The target was a DUF5615 domain-containing protein from Pseudomonadota, possibly just one domain of it. Its binding site was a largely helical surface, with nonpolar side chains among acidic ones and loops at the edges. The binder was a nanobody.

Target: MKILVDEDSQARKQLDVLRGAGHDVVSIAELDRNGSLDPEVFVLAQSSQRVLLTHNVADFHALALACPGHHGVIAIYRDGDPRKNMNYRDIGRAVSKLEASGVLISGQFHVLNHWR

Starting nanobody: QVQLQESGGGLVQAGGSLRLSCAASGTISIYDLMGWYRQAPGKEREFVATITYRGLTNYADSVKGRFTISRDNAKNTVYLQMNSLKPEDTAVYYCAVLRLLGGPRMYWGQGTQVTVSS

Modelled complex:
């Protein structure tokens, strides 16, 4: 999967796990775009033909609904109890499960937590 | 609150050009996404182009290379330059703003008719 990883999700270990699983991954920092606003991140993902991976659910849900020409948004909810959050490996496995399921990703908004 | 007024629509021959304008009254923030959508008779409203406050753009595949979205932040105005027009571009064109701050909300203009004759 070709993935753009949002600034809130771009820890080095997360990128390593996703790349180790065979995904083509680029982060906002690697594009020299740290400090980009959510509409800018969304447009960058679309123009680079990448699925967006993010922890910012509300903004990207709204952007995805308003702009259906995107390549997919994969959003991750954070729990109030951090022990319940997916770790880097959990996220990597969930992304791979979502891809392997054969569900449509382009133009869709997916909650990654459902794939853990 | 944002109000949007489109202008520049009309009748044009196939292969011709039009430039649409959308003036926004009220405050447009750096967090807002502006764009153009269109609706042909009997079809759903479809995405045409978007532009961020800082000028990042995206286009529907059907208009890439023919249409150009731009903006003038000093005038709170967004433009759509439409070249090489085809009859299938015939639609009502809507300007829109997606406001993210304070809960996501979509604001629409009233639309301007574009008719491309063969």
């Amino acid at each position: 999967m070709k993935i753009l990883v949002d600034e809130d999700s771009q820890a080095r270990k997360q990128l390593d796990v996703l790349r180790g699983a065979g995904h083509d991954v680029v982060s906002i920092a690697e594009l020299d775009r740290n400090g980009s606003l959510d509409p800018e991140v969304f447009v960058l993902a679309q123009s680079s033909q990448r699925v967006l991976l993010t922890h910012n659910v509300a903004d990207f849900h709204a952007l995805a609904l308003a702009c259906p020409g995107h390549h997919g948004v994969i959003a991750i909810y954070r729990d109030g109890d951090p022990r319940k959050n997916m770790n880097y490996r959990d996220i990597g496995r969930a992304v791979s499960k979502l891809e392997a399921s054969g569900v449509l990703i382009s133009g869709q908004f997916h909650v990654l937590n459902h794939w853990r | 609150q944002v109000q949007l007024q489109e202008s520049g629509g009309g009748l044009v021959q196939a292969g011709g050009s039009l430039r649409l304008s959308c003036a926004a009254s009220g405050t447009i923030s750096i967090y807002d996404l502006m764009g153009w959508y269109r609706q042909a008779p009997g079809k759903e409203r479809e995405f045409v182009a978007t532009i961020t406050y800082r000028g990042l753009t995206n286009y529907a595949d059907s208009v890439k290379g023919r249409f150009t979205i731009s903006r003038d932040n000093a005038k709170n105005t967004v433009y759509l330059q439409m070249n090489s027009l085809k009859p299938e571009d015939t639609a009502v064109y809507y300007c829109a703003v997606l406001r993210l701050l304070g809960g996501p909300r979509m604001y629409w203009g009233q639309g301007t008719q574009v008719t491309v004759s063969s």

All structures and binding outcomes here were computed predictions, not measurements. Numbering runs sequentially along each chain, without an antibody scheme. Each variant was built on and compared with the best design so far, called the template.

The first variant had tyrosine in place of the binder's Thr52, a CDR2 residue nestled against the target's Pro39, Glu40 and Val43. Here's what that did in the prediction: it sharply lowered affinity. No reliable binding pose emerged, probably because a phenol ring could not fit where the small threonine had sat.

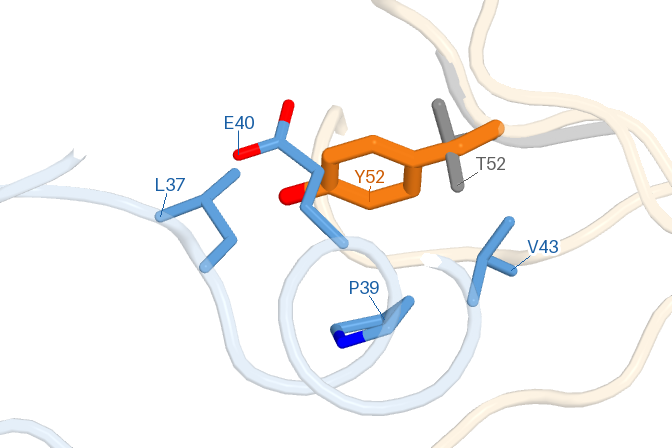
Tyrosine in place of Thr52, overlaid on the template's pose near target Pro39, Glu40 and Val43, with the old side chain gray, the new one orange and target residues blue. The close-ups each come from a single predicted structure, whose polar contacts are dashed; the text counts only contacts that most of the models share.

Next came valine in place of CDR1's Leu33, which rested on the target's Pro39. Carrying it, the binder formed a far weaker predicted interaction than the template. It could not be placed with confidence, suggesting that the shorter, β-branched valine covered the proline poorly.

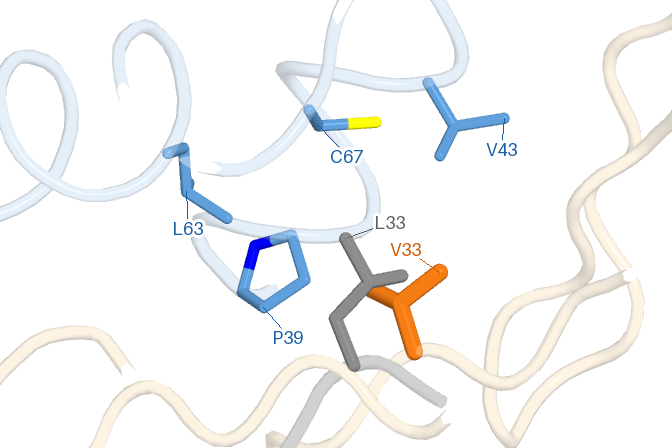
Valine in place of Leu33, with target Pro39, Val43 and Leu63.

Another variant put leucine in place of CDR2's Asn58, which lay against the target's Gln46 and hydrogen-bonded to it. The binder bearing leucine was predicted to outperform the template, and replaced it. Leucine kept the Gln46 contact without the hydrogen bond. The binder's framework Phe47 now met target Cys67 and its Leu98 reached Ala62, although its Leu100 left Leu63. The gain may have come from this resettling more than from leucine's own contact.

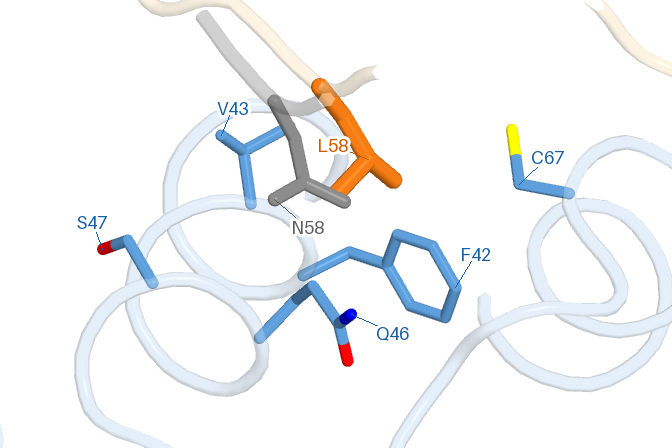
Leucine in place of Asn58, with target Phe42, Gln46 and Cys67.

Alanine was then tried in place of CDR3's Leu98, which covered the target's Ala62 and Leu63. This variant seemed, in the model, to bind much less strongly than the template. Alanine only grazed target Ala66, and the binder's Phe47 came away from Cys67 and Pro68. A methyl group was presumably too small to bury this nonpolar patch.

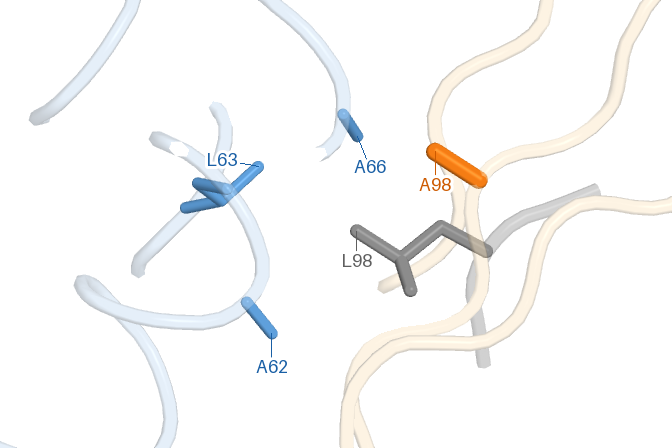
Alanine in place of Leu98, with target Ala62, Leu63 and Ala66.

One CDR2 variant combined arginine in place of Thr52, beside target Pro39, Glu40 and Val43, with lysine in place of Arg54, the salt-bridge partner of Glu40. Once both were in the sequence, predicted affinity was far lower. There was no trustworthy pose. Crowding at 52 would fit the tyrosine result, but lysine's different reach may also have mattered.

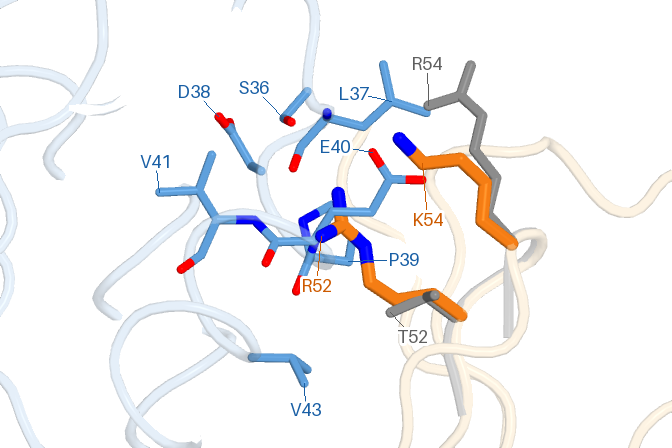
Arginine in place of Thr52 and lysine in place of Arg54, overlaid on the template's pose near target Pro39, Glu40 and Val43.

Histidine went in place of the binder's Leu58, next to target Gln46. The modelled effect was to lower affinity. Histidine still touched Gln46, but the binder's Phe47 lost Cys67 and Pro68, and its Leu56 lost Val43. The rigid ring may have nudged these neighbors off the target.

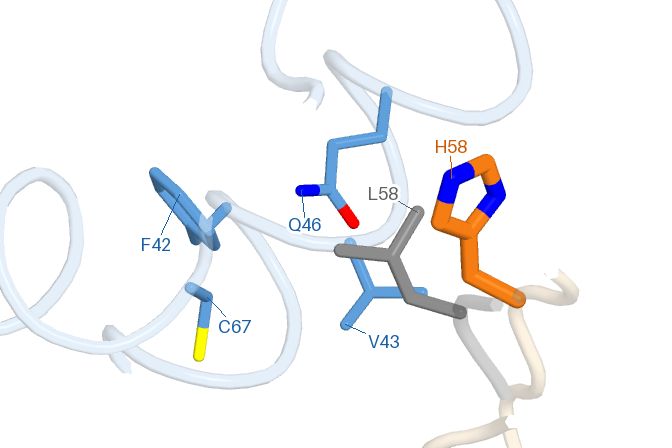
Histidine in place of Leu58, with target Val43, Gln46 and Cys67.

In CDR1, valine was put in place of Ile30, which leaned on the target's loop residue Leu37. With it, the binder's computed interaction roughly matched the template's, and isoleucine stayed. Valine made the same contact, so the extra carbon apparently added little.

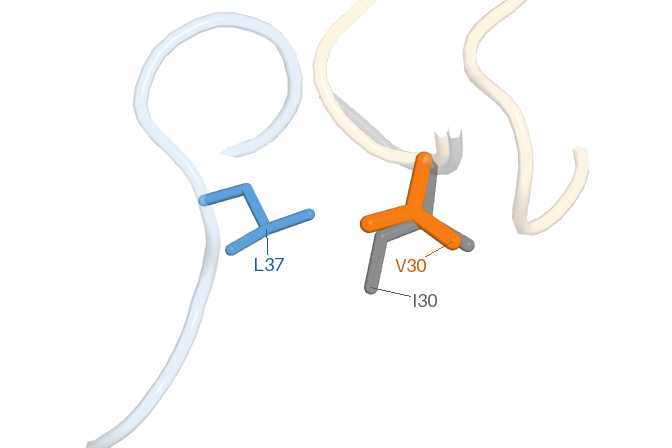
Valine in place of Ile30, with target Leu37.

The next variant paired histidine in place of Arg54, salt-bridged to target Glu40, with leucine in place of CDR3's Met106, which touched target Ala66. This binder underperformed the template in the prediction. Histidine hydrogen-bonded to Glu40 without a salt bridge, and leucine found no stable contact. The binder's Leu98 and Leu100 also lost Ala62 and Asp59, respectively. Either substitution could have been responsible.

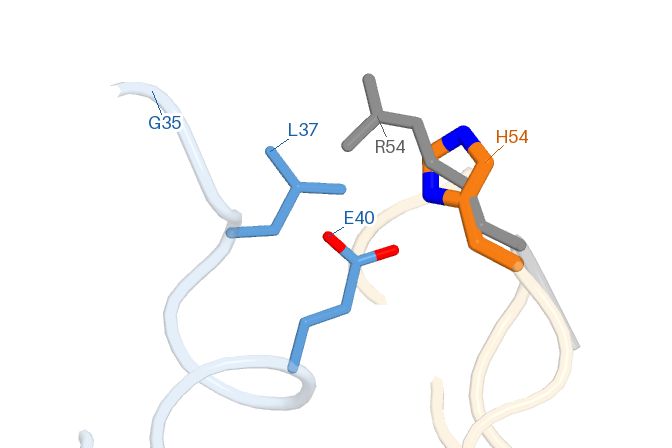
Histidine in place of Arg54, with target Leu37 and Glu40.

Threonine in place of Ile30, on target Leu37, was tested with alanine in place of CDR3's Leu100, on target Pro39 and Asp59. The variant appeared to bind far less strongly than the template, as computed. Its pose was uncertain. Both substitutions removed nonpolar surface, a plausible cause, though their shares could not be separated.

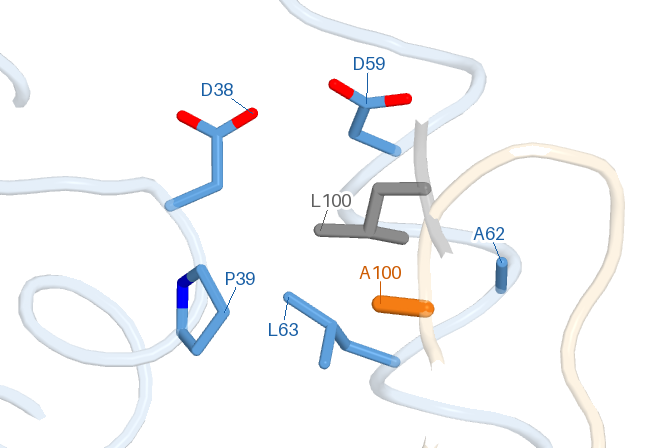
Alanine in place of Leu100, with target Pro39, Asp59 and Leu63.

A CDR1 variant had phenylalanine in place of Ser29, which made no lasting target contact, and serine in place of Tyr31, which lay on target Leu37. With this pair in the sequence, expected affinity was higher, and the variant became the template. Phe29 made no lasting contact either, Ser31 merely brushed Leu37 and Pro39, and the binder's Leu100 regained Leu63. The loops may have settled better, but the contacts did not clearly explain the gain or say which substitution supplied it.

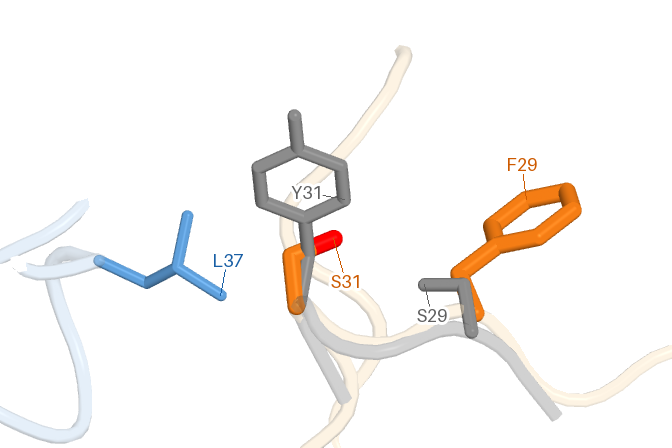
Phenylalanine in place of Ser29 and serine in place of Tyr31, with target Leu37.

Then came phenylalanine in place of Leu33, over target Pro39, together with tyrosine in place of Leu98, over target Ala62 and Leu63. Here's what the pair did: it cut predicted affinity steeply. No dependable pose was found. One or both rings probably overfilled spaces that suited leucine.

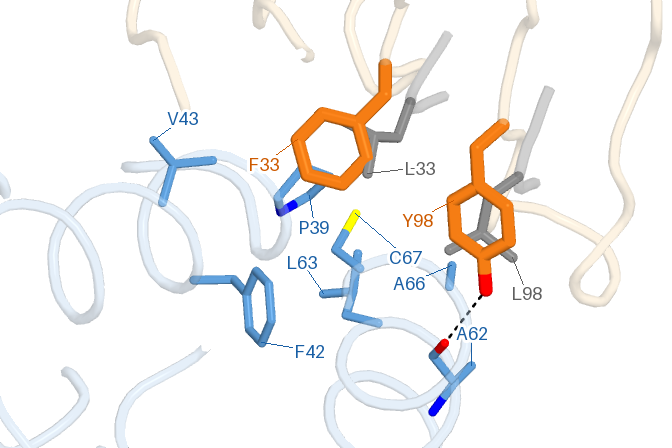
Phenylalanine in place of Leu33 and tyrosine in place of Leu98, with target Pro39, Ala62 and Leu63.

Lysine was tried in place of the binder's Leu58, alongside target Gln46. Carrying lysine, the binder made a much weaker modelled interaction than the template. The pose was unresolved, perhaps because a long, charged side chain was hard to accommodate among uncharged neighbors.

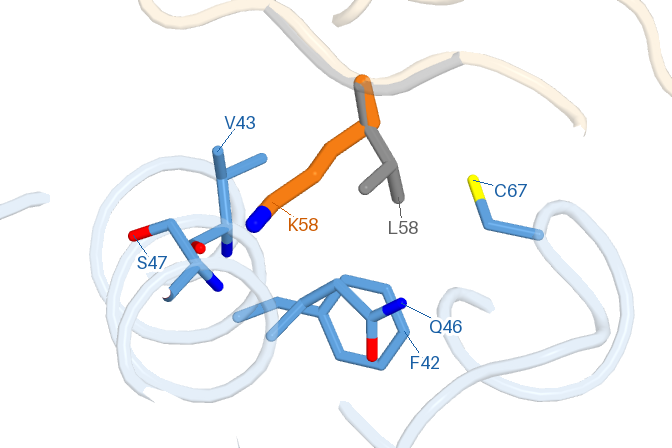
Lysine in place of Leu58, overlaid on the template's pose near target Phe42, Gln46 and Cys67.

Asparagine in place of Leu58 restored the original residue beside target Gln46. The resulting binder was predicted to perform like the template, which kept leucine. Asparagine only skimmed Gln46 and Cys67, while the binder's Pro104 picked up Ala58. Leucine's earlier advantage therefore seemed to depend on the CDR1 sequence. Compact size and lack of charge, which these two residues share, may have mattered more than hydrophobicity.

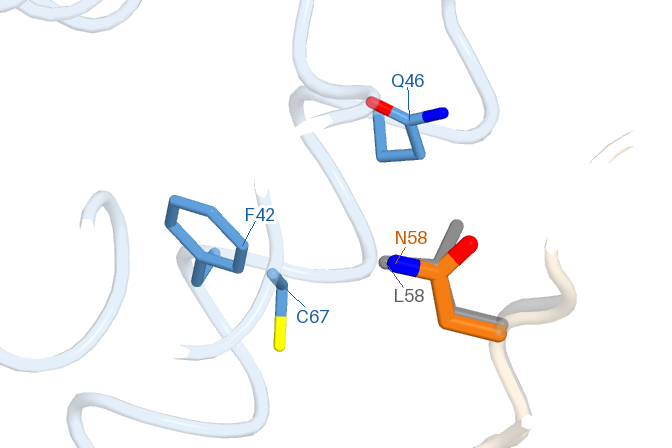
Asparagine in place of Leu58, with target Phe42, Gln46 and Cys67.

Tryptophan was placed in CDR2 in place of Leu56, which spanned target Glu40, Val43 and Leu44. In the model, this variant seemed to bind about as strongly as the template, and was not kept. The indole retained those contacts and reached target Arg33, suggesting room for bulk here but little reward for it.

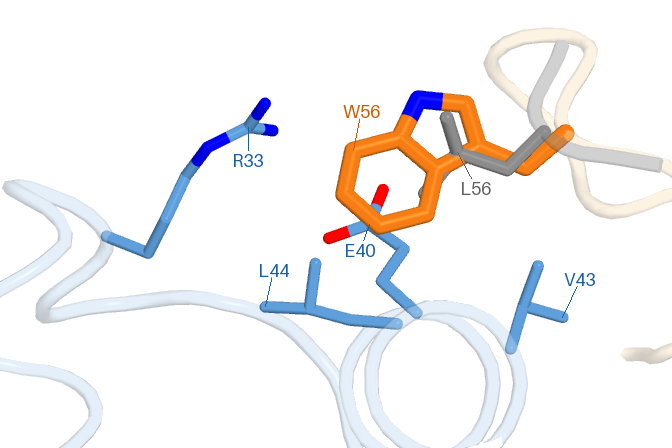
Tryptophan in place of Leu56, with target Arg33, Glu40, Val43 and Leu44.

Another variant had isoleucine in place of the same Leu56, over target Glu40, Val43 and Leu44. Once it was in, computed affinity was lower. Isoleucine held Glu40 and Val43 but missed Leu44. Branching closer to the backbone probably cost the reach that leucine and tryptophan both had.

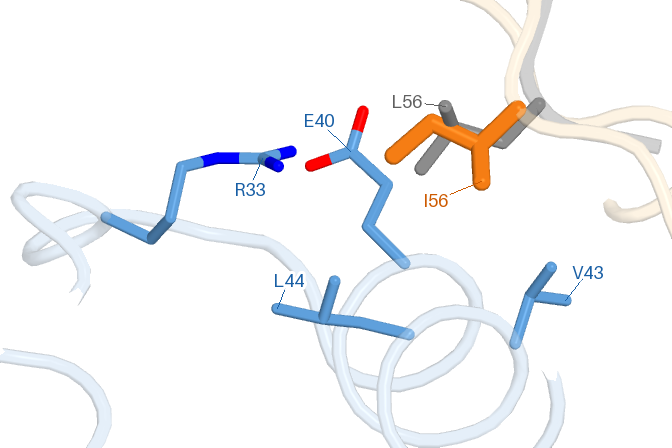
Isoleucine in place of Leu56, with target Glu40, Val43 and Leu44.

Isoleucine in place of Leu56 was also combined with tyrosine in place of Arg54, the residue ion-paired with target Glu40. Together they greatly reduced predicted affinity. Isoleucine again missed Leu44, and tyrosine lay against Glu40 with no salt bridge. The drop exceeded that with isoleucine alone, pointing to an added cost from losing the charge pair.

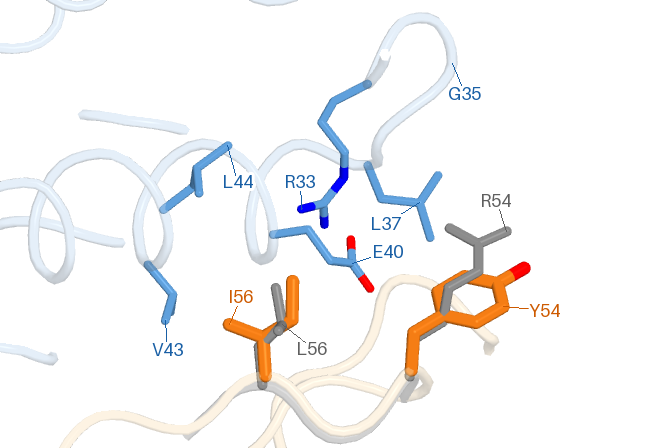
Tyrosine in place of Arg54 and isoleucine in place of Leu56, with target Glu40, Val43 and Leu44.

Phenylalanine in place of Leu56, on target Glu40, Val43 and Leu44, came with serine in place of Leu100, on target Pro39, Asp59 and Leu63. Carrying both, the binder had a far weaker expected interaction than the template. It settled into no convincing pose. Since position 56 had accepted tryptophan, the small, polar serine was the likelier cause, though it was never tested alone.

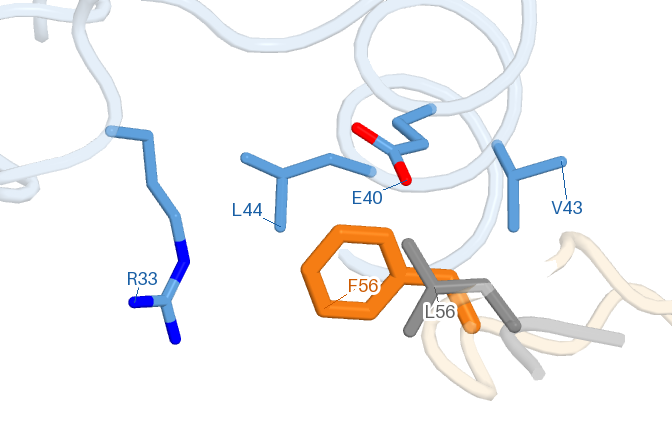
Phenylalanine in place of Leu56, with target Arg33, Glu40, Val43 and Leu44.

The best design overall had phenylalanine in place of Ser29, serine in place of Tyr31 and leucine in place of Asn58. It was predicted to bind far better than the starting nanobody, with moderate confidence in the modelled interface.

Final nanobody: QVQLQESGGGLVQAGGSLRLSCAASGTIFISDLMGWYRQAPGKEREFVATITYRGLTLYADSVKGRFTISRDNAKNTVYLQMNSLKPEDTAVYYCAVLRLLGGPRMYWGQGTQVTVSS

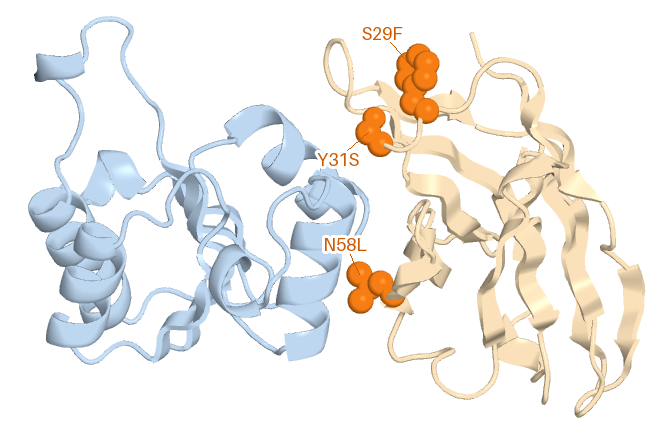
The final complex, with the target pale blue, the binder pale orange and side chains that differ from the start as orange spheres.

For this target, the predictions favored closely fitted nonpolar side chains and a well-placed positive charge. That meant binder Leu33 on target Pro39, Leu98 on Ala62 and Leu63, and probably Leu100 across Pro39, Asp59 and Leu63. In CDR2 they favored a small residue at 52, arginine at 54 facing target Glu40, a side chain at 56 that reached target Leu44, and a compact, uncharged one at 58. Isoleucine or valine at 30 suited target Leu37, and Phe29 with Ser31 helped as a pair. The binder's framework Tyr37, hydrogen-bonded to the backbone of target Ala66, and Phe47, against Cys67 and Pro68, also contributed contacts but were never varied.

The predictions argued against bulk at binder position 52, smaller residues at 33 or 98, isoleucine at 56, and histidine or lysine at 58. With less certainty, since these came from paired substitutions, they also disfavored giving up Arg54, shrinking Leu100, or putting rings at both 33 and 98.